# Minibinder variants against a LytTR family regulator

The target is a bacterial two-component transcriptional regulator of the LytTR family.

Target sequence: MSGQPRVLIVDDEAHARINLRLALEALPGWRVAGECASAAAARAHLASDSVDVLLLDVQMPLESGLELARELSRLDSPPLVVFVTAHRGHALEAFDAHALDYVVKPVDERRLRQALERAGALLDQREAYARALRLYTDPAPGYWRSLTVRSVGRIDRVDLADVLWIESAGNYVSLHLAQRALLHRSTLGELERYLDPADFLRIHRRALVRRGQLLTLRQTQEGGYALALRCGQELAVSERYAAAVKAALRGS

Starting binder: SNDDDDEDYTDAEIARSPANAERAIERALRRLRYYRRKGASIETRFDGFKRLANLVAALPKHEAAAR

A model of the two together, with the target as the first chain:
């Protein structure tokens, strides 16, 4: 008959701790295991007691909640962390600190319940979640090396090293190789997520180009840009992307 | 227009197959890395983490424990 999931509240402000405790006591199935006014007190509590979920303030004197969360993420079975923050602007660092969720002050009971329900669903999977987050921080993500392109009556395995540039074509993209083009059912947005950015550059909302194909950027009479590729193709460059194309030409 | 964010596995599909769950998690991680690389908004990046959390929560317990 194991007890309810245990929550540790960590916030340097007494009012904030009281508000969180009261909100938790209004939620069935959760137990407040303790309250800490600092990261040091939280660390000491975690060394001597089991905690399932940490409600953790971001801004605290001496040591931020982000620093504590990053340290805890290195444990074999870390507590699940939900940040409680006064400002949305601090949330970016929370993603790299392996946060499960965040709740903006003043704490809304509905929002806190949603965050705790998500945490509750993960209690038996804490190690799996920690592994997934470590893979997220991996600096060398797996990009595609090839694509399987399916058409009526044929399947082509396309080596992405052979693709020179890609353009949007309705519900398809056209993969331009040296001597042919193939239609592939996808979007440029999807491809941009899986193509190595060291190899491909977005130059237009409708076009991606292999970086090695960049040859000449010239300004047109209308004030836009035209990009010449080594393969002989010339493509328009949208204003939004011109700076990136200029930088790529200077750096290569 | 295409909405490439709607190509996710259902909870039932994930529960039936560890391979589907692993592929869905891999897709979610690549999306998160893309968001980080592009400097996406706080809301977009956190929606990505919510999706990852939901996928992991749907893993079969015994198979996840064996890993």
């Amino acid at each position: 008959m194991s007890g309810q999931p245990r929550v540790l509240i960590v916030d340097d402000e007494a009012h904030a701790r009281i508000n969180l405790r009261l909100a938790l006591e209004a939620l069935p199935g959760w137990r407040v295991a303790g309250e800490c006014a600092s990261a040091a007190a939280a660390r000491a509590h975690l060394a001597s007691d089991s905690v399932d979920v940490l409600l953790l303030d971001v801004q605290m004197p001496l040591e931020s909640g982000l620093e504590l969360a990053r340290e805890l993420s290195r444990l074999d079975s870390p507590p699940l962390v939900v940040f409680v923050t006064a400002h949305r602007g601090h949330a970016l660092e929370a993603f790299d600190a392996h946060a499960l969720d965040y709740v903006v002050k003043p704490v809304d009971e509905r929002r806190l319940r949603q965050a705790l329900e998500r945490a509750g669903a993960l209690l038996d999977q804490r190690e799996a979640y920690a592994r997934a987050l470590r893979l997220y921080t991996d600096p060398a993500p797996g990009y595609w090396r090839s694509l399987t392109v399916r058409s009526v009556g044929r399947i082509d395995r396309v080596d992405l090293a052979d693709v020179l540039w890609i353009e949007s074509a309705g519900n398809y993209v056209s993969l331009h190789l040296a001597q042919r083009a193939l239609l592939h059912r996808s979007t440029l947005g999807e491809l941009e997520r899986y193509l190595d950015p060291a190899d491909f550059l977005r130059i237009h909302r409708r076009a991606l180009v292999r970086r090695g194909q960049l040859l000449t950027l010239r300004q047109t009479q209308e004030g836009g840009y035209a990009l010449a590729l080594r393969c002989g193709q010339e493509l328009a460059v949208s204003e939004r992307y011109a700076a990136a194309v200029k930088a790529a030409l200077r750096g290569s | 227009s295409n909405d490439d964010d709607d190509e996710d596995y259902t909870d039932a599909e994930i529960a039936r197959s560890p391979a589907n769950a692993e592929r869905a998690i891999e897709r979610a991680l690549r999306r998160l890395r893309y968001y980080r690389r592009k400097g996406a908004s706080i809301e977009t990046r956190f929606d990505g983490f919510k999706r990852l959390a939901n996928l992991v929560a749907a893993l079969p317990k015994h198979e996840a424990a064996a890993r």

All structures and binding effects described here come from computation rather than measurement.

## Binder helices 2 and 3 along the target surface

The first step makes two substitutions in binder helix 2, Leu29Arg and Arg36Tyr. Leu29 rests against target Leu135 and Tyr136, while Arg36 lies on Tyr136 and hydrogen-bonds to its backbone. The pair is expected to hurt and is dropped. The variant cannot be placed reliably on the target. A charge on this hydrophobic patch may be costly, though either substitution could be responsible.

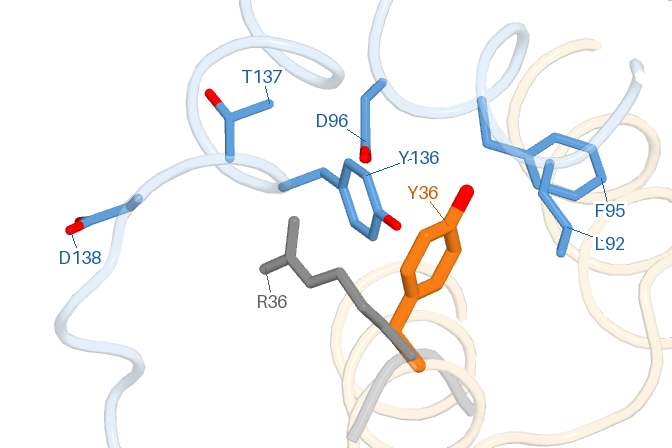
Arg36Tyr on the earlier design's pose near target Phe95, Asp96 and Tyr136, with the old side chain gray, the new one orange and target residues blue. The close-ups each come from a single predicted structure, whose polar contacts are dashed; the text goes by what most predictions agree on, which may be fewer bonds.

Ile42Pro alters a helix 3 residue that touches target Ala91 and Leu92. Predicted binding stays about level, so Ile42 remains. The binder shifts, leaving Pro42 just grazing target Asp101 and Arg118. Binder Phe46 trades target Phe95, Asp101 and Tyr102 for Arg118 and Leu122, so gains may offset losses.

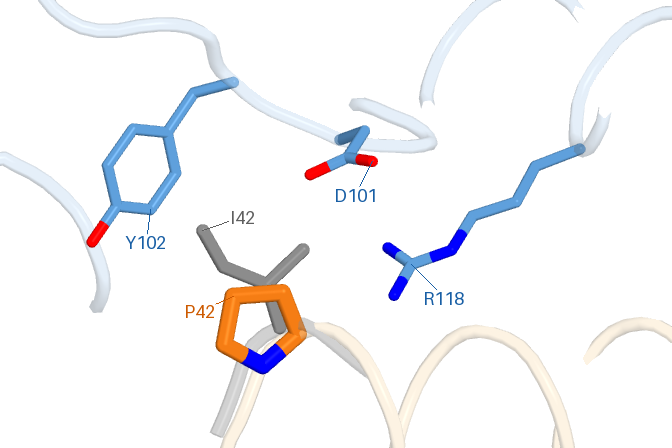
Ile42Pro near target Asp101, Tyr102 and Arg118, with the old binder overlaid on the new pose.

The next step combines Lys38Arg and Lys50Glu. Lys38, in helix 2, has no steady partner, and Lys50, in helix 3, lies against the similarly charged target Arg118. The modelled interaction gets weaker, and both lysines stay. Although glutamate might seem a natural match for arginine, no dependable bound structure emerges, so contacts cannot explain the result.

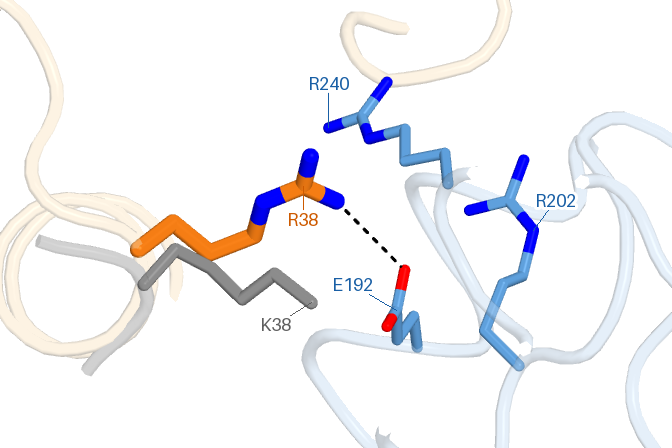
Lys38Arg with target Glu192, Arg202 and Arg240.

Arg36Gln comes with Phe46Tyr. Binder Arg36 contacts target Tyr136, and Phe46, in helix 3, sits against target Phe95, Asp101 and Tyr102. The predicted effect is neutral, and neither is kept. In a shifted pose, Gln36 hydrogen-bonds to target Asp96 and Tyr136, while Tyr46 meets target Leu100, Arg118 and Leu122 and hydrogen-bonds to the Arg118 backbone. Binder Ile42 loses target Leu92, perhaps cancelling some of the gain.

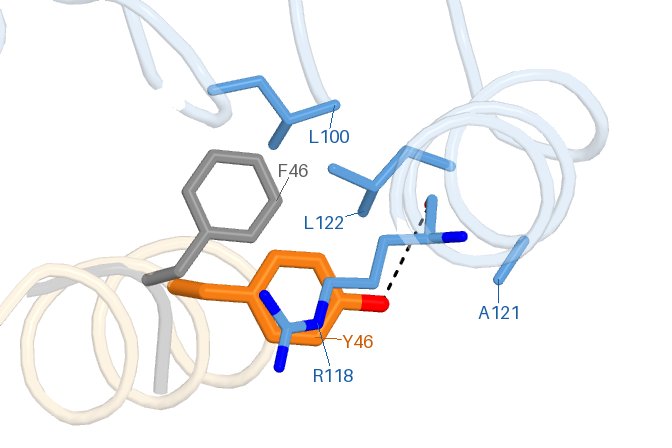
Phe46Tyr among target Leu100, Arg118 and Leu122, with the old binder overlaid on the new pose.

Arg37Met replaces a helix 2 arginine that hydrogen-bonds to target Tyr143 and leans on target Pro197. It is expected to make little difference and is not carried forward. The pose moves and methionine finds no lasting contact, which suggests that the arginine's contacts are dispensable.

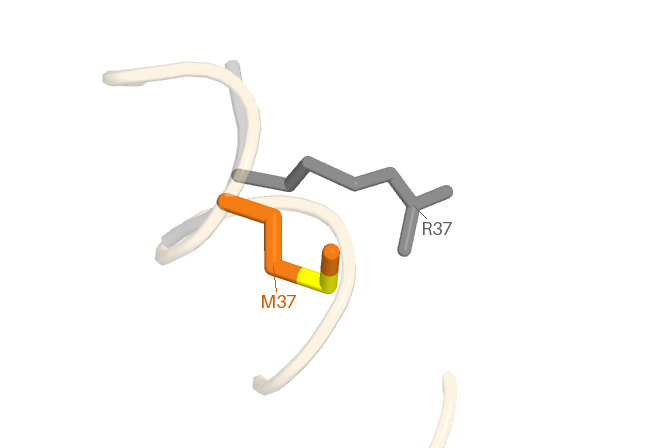
Arg37Met, with the old binder overlaid on the new pose and no target residue near enough to draw.

Arg36His and Phe46Tyr follow, again replacing the arginine on target Tyr136 and the phenylalanine beside target Phe95, Asp101 and Tyr102. The modelled interaction is essentially unchanged, leaving the starting binder as the best design so far. His36 touches target Phe95 and hydrogen-bonds to target Asp96 and Tyr136. With the binder repositioned, Tyr46 bonds to the backbone of target Arg118, and binder Glu43 forms a salt bridge with its side chain. Packing lost at binder Ile42 and Val56 may balance these additions.

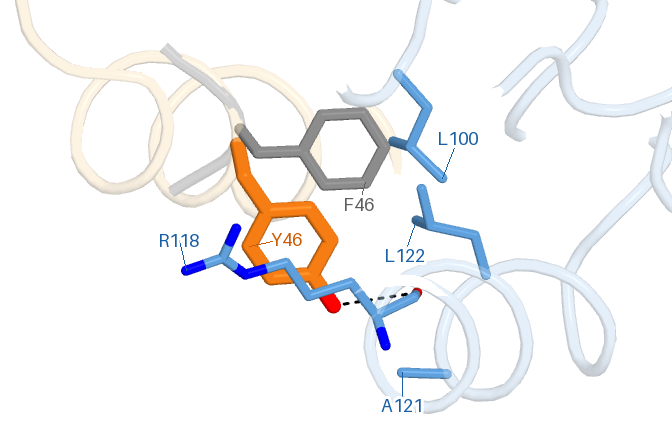
Phe46Tyr beside target Leu100, Arg118, Ala121 and Leu122, with the old binder overlaid on the new pose.

Farther along helix 3, Val56Gln is paired with Leu59His. Val56 nestles against target Leu122, Ala128 and Tyr129, and the Leu59 backbone hydrogen-bonds to target Gln125. This step is predicted to diminish binding and is set aside. The bound arrangement becomes uncertain. Polar glutamine plausibly suits the largely nonpolar patch less well than valine, but its effect cannot be separated from the histidine's.

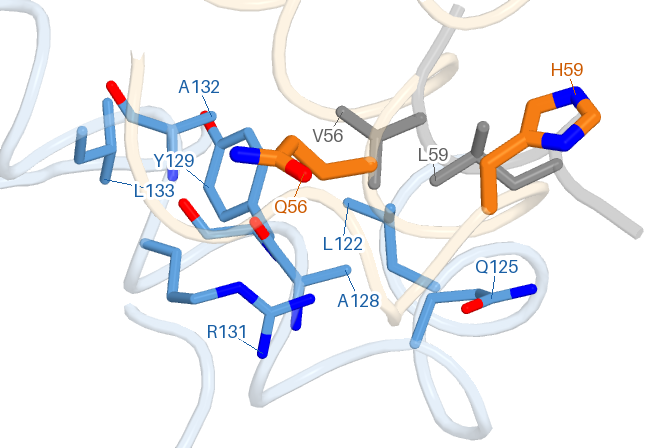
Val56Gln and Leu59His on the earlier design's pose, near target Leu122, Gln125, Ala128 and Tyr129.

Back in helix 2, Arg30Gln changes a residue that hydrogen-bonds to the backbone of target Gly142 and rests on target Tyr194. It is expected neither to help nor to hurt, so Arg30 stays. Glutamine reproduces those contacts, suggesting that they do not need a positive charge.

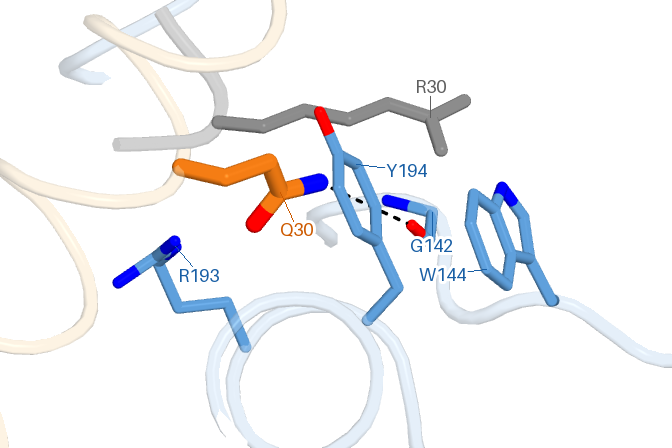
Arg30Gln with target Gly142, Trp144, Arg193 and Tyr194.

Tyr34Arg and Phe46Asn each replace an aromatic side chain. Tyr34, in helix 2, lies against target Glu192 and Arg193, and Phe46 against target Phe95, Asp101 and Tyr102. The predicted effect is negative, and the starting binder is retained. The variant has no well-defined position on the target. Lost ring packing is a likely cause, at either site or both.

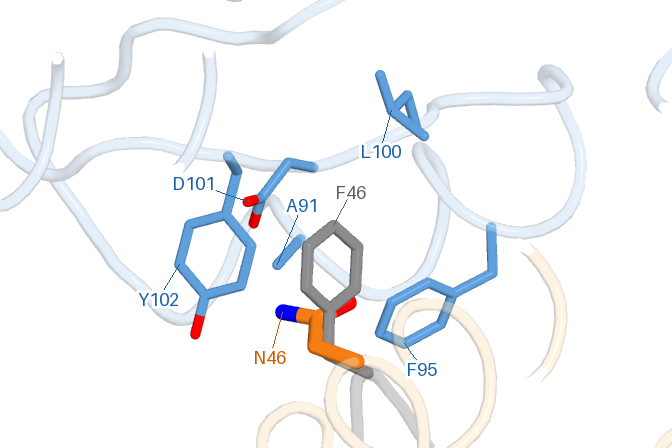
Phe46Asn on the earlier design's pose, near target Phe95, Asp101 and Tyr102.

## The far end of helix 3, helix 2 and the N-terminal loop

Pro60Glu changes a helix 3 residue that only brushes target Gln125. The modelled interaction gets stronger, making this the best design so far. Glu60 settles against target Ala128 and forms a salt bridge with target Arg131. The pose also shifts: binder Glu63 pairs with the same arginine, binder Asn54 hydrogen-bonds to target Gln125, and binder Phe46 leaves its earlier partners for target Arg118. The benefit may come from these contacts or from removing proline, which cannot donate a helical backbone hydrogen bond.

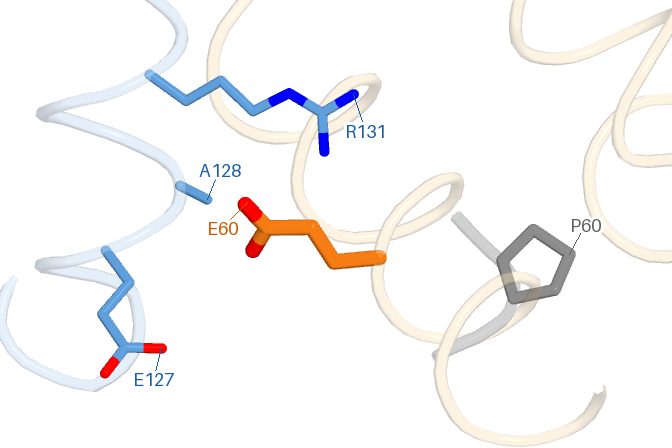
Pro60Glu near target Glu127, Ala128 and Arg131, with the old binder overlaid on the new pose.

With Glu60 in place, Leu29Ile alters the side chain resting on target Leu135 and Tyr136. The substitution is expected to hurt, and leucine is kept. Isoleucine touches the same residues, so the contacts offer no clear explanation. Its branching close to the backbone may fit the helix or the patch less comfortably.

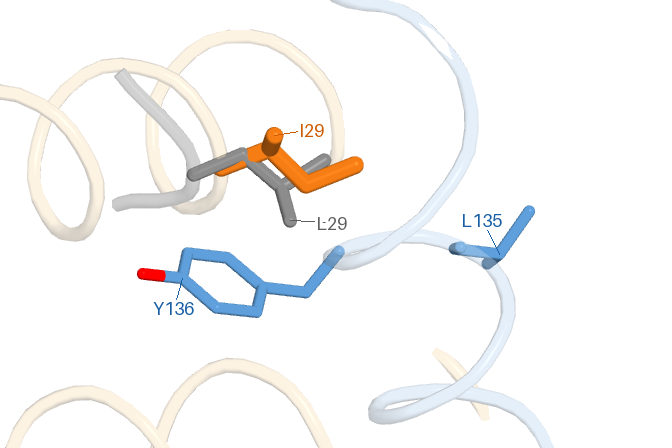
Leu29Ile against target Leu135 and Tyr136.

Asp4Asn lies in the binder's N-terminal loop, where aspartate makes no persistent contact with the target. Predicted binding is about the same, and Asp4 remains. Asparagine likewise finds no partner, so this charge probably matters little. Elsewhere, binder Lys38 gains a salt bridge with target Glu192, without evident benefit.

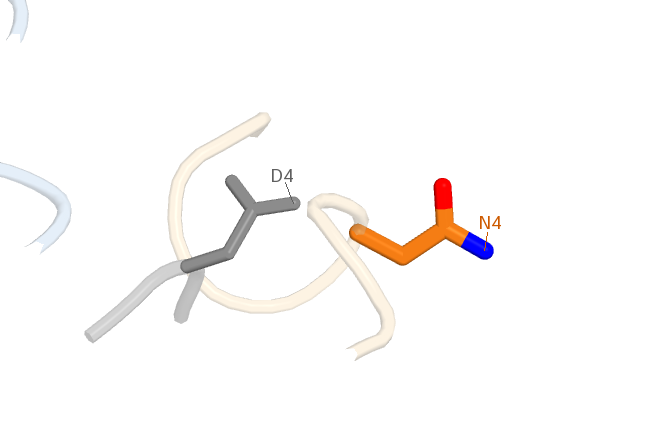
Asp4Asn, with the old binder overlaid on the new pose and no target residue within drawing range.

## Helix 3 along the target from Arg118 to Arg131

Glu43Asp and Phe46Tyr are made together. In the best design so far, Glu43 has no steady contact, and Phe46 touches target Leu100 and Arg118. The pair is predicted to boost binding, and both are carried forward. Asp43 forms a salt bridge with target Arg118, while Tyr46 preserves the ring's packing and adds a hydrogen bond to that arginine's backbone. Engaging both side chain and backbone may steady the helix. Tyr46 brought no net gain in its earlier pairings, so context may matter, and neither substitution can be credited alone.

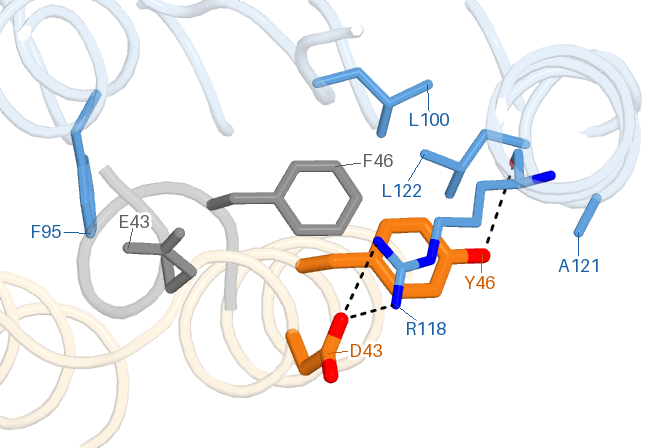
Glu43Asp and Phe46Tyr with target Phe95, Leu100, Arg118 and Leu122.

Asp43Ala then replaces the aspartate paired with target Arg118. The modelled interaction gets weaker, so Asp43 stays. Alanine scarcely reaches the arginine and cannot form a salt bridge, which supports the idea that the charge pair contributes.

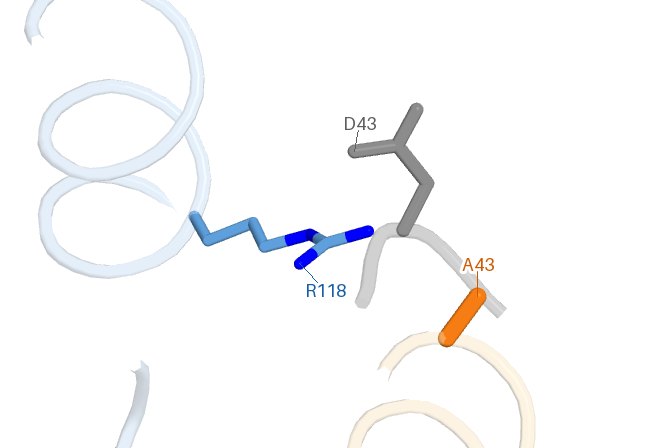
Asp43Ala beside target Arg118.

Another step joins Ala53Val with Glu60Gln. Ala53 touches target Tyr129, and Glu60 now lies against target Arg131 in a salt bridge. The predicted effect is strongly positive, and both are adopted. Val53 reaches target Leu122, Gln125, Ala128 and Tyr129, while Gln60 gives up the salt bridge and rests on target Ala128. Binder Arg30 also regains its hydrogen bond to the target Gly142 backbone. Valine plausibly fills space that alanine leaves open, and a charge at position 60 appears unnecessary, but the separate contributions are unknown.

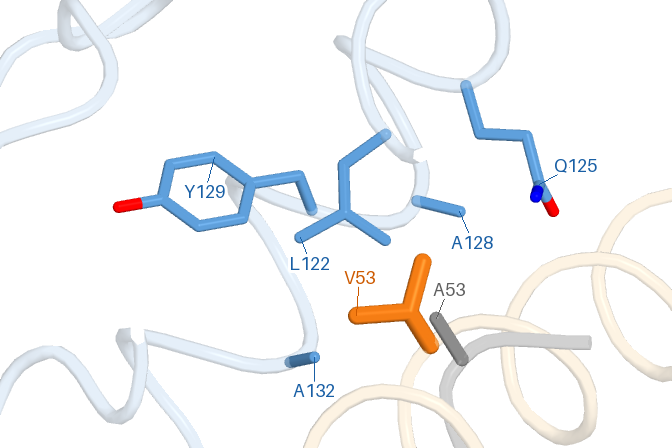
Ala53Val among target Leu122, Gln125, Ala128 and Tyr129.

## The interface as a whole

The best design overall carries Glu43Asp, Phe46Tyr, Ala53Val and Pro60Gln relative to the start. It is predicted to bind far better, with a confidently modelled interface.

Final binder: SNDDDDEDYTDAEIARSPANAERAIERALRRLRYYRRKGASIDTRYDGFKRLVNLVAALQKHEAAAR

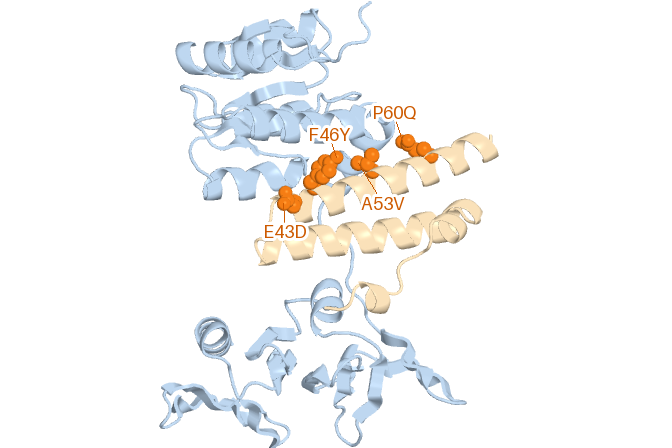
The whole final complex, with the target pale blue, the binder pale orange and side chains that differ from the start as orange spheres.

The predictions favor a hydrophobic binder face along the target stretch from Leu122 to Tyr136, supplied by Leu29 and Leu32 in helix 2 and Phe49, Leu52, Val53 and Val56 in helix 3. Shape appears to count: leucine is preferred to isoleucine at 29, and the best combination has compact valines at 53 and 56.

Around that face, they favor aspartate at 43 together with tyrosine at 46, both engaging target Arg118. Position 60 seems to want a helix-compatible side chain that reaches target Ala128, such as glutamine or glutamate. Binder Asn54 and Glu63 add polar links to target Gln125 and Arg131, though neither is varied here. Binder positions 4, 30, 37 and 42 tolerate the substitutions tried.

The predictions argue against removing the acid at 43. On the less certain evidence of paired substitutions, they also discourage charged or strongly polar replacements at 29 and 56, losing the aromatic rings at 34 and 46, and assuming that an acid at 50 will help simply because target Arg118 is nearby.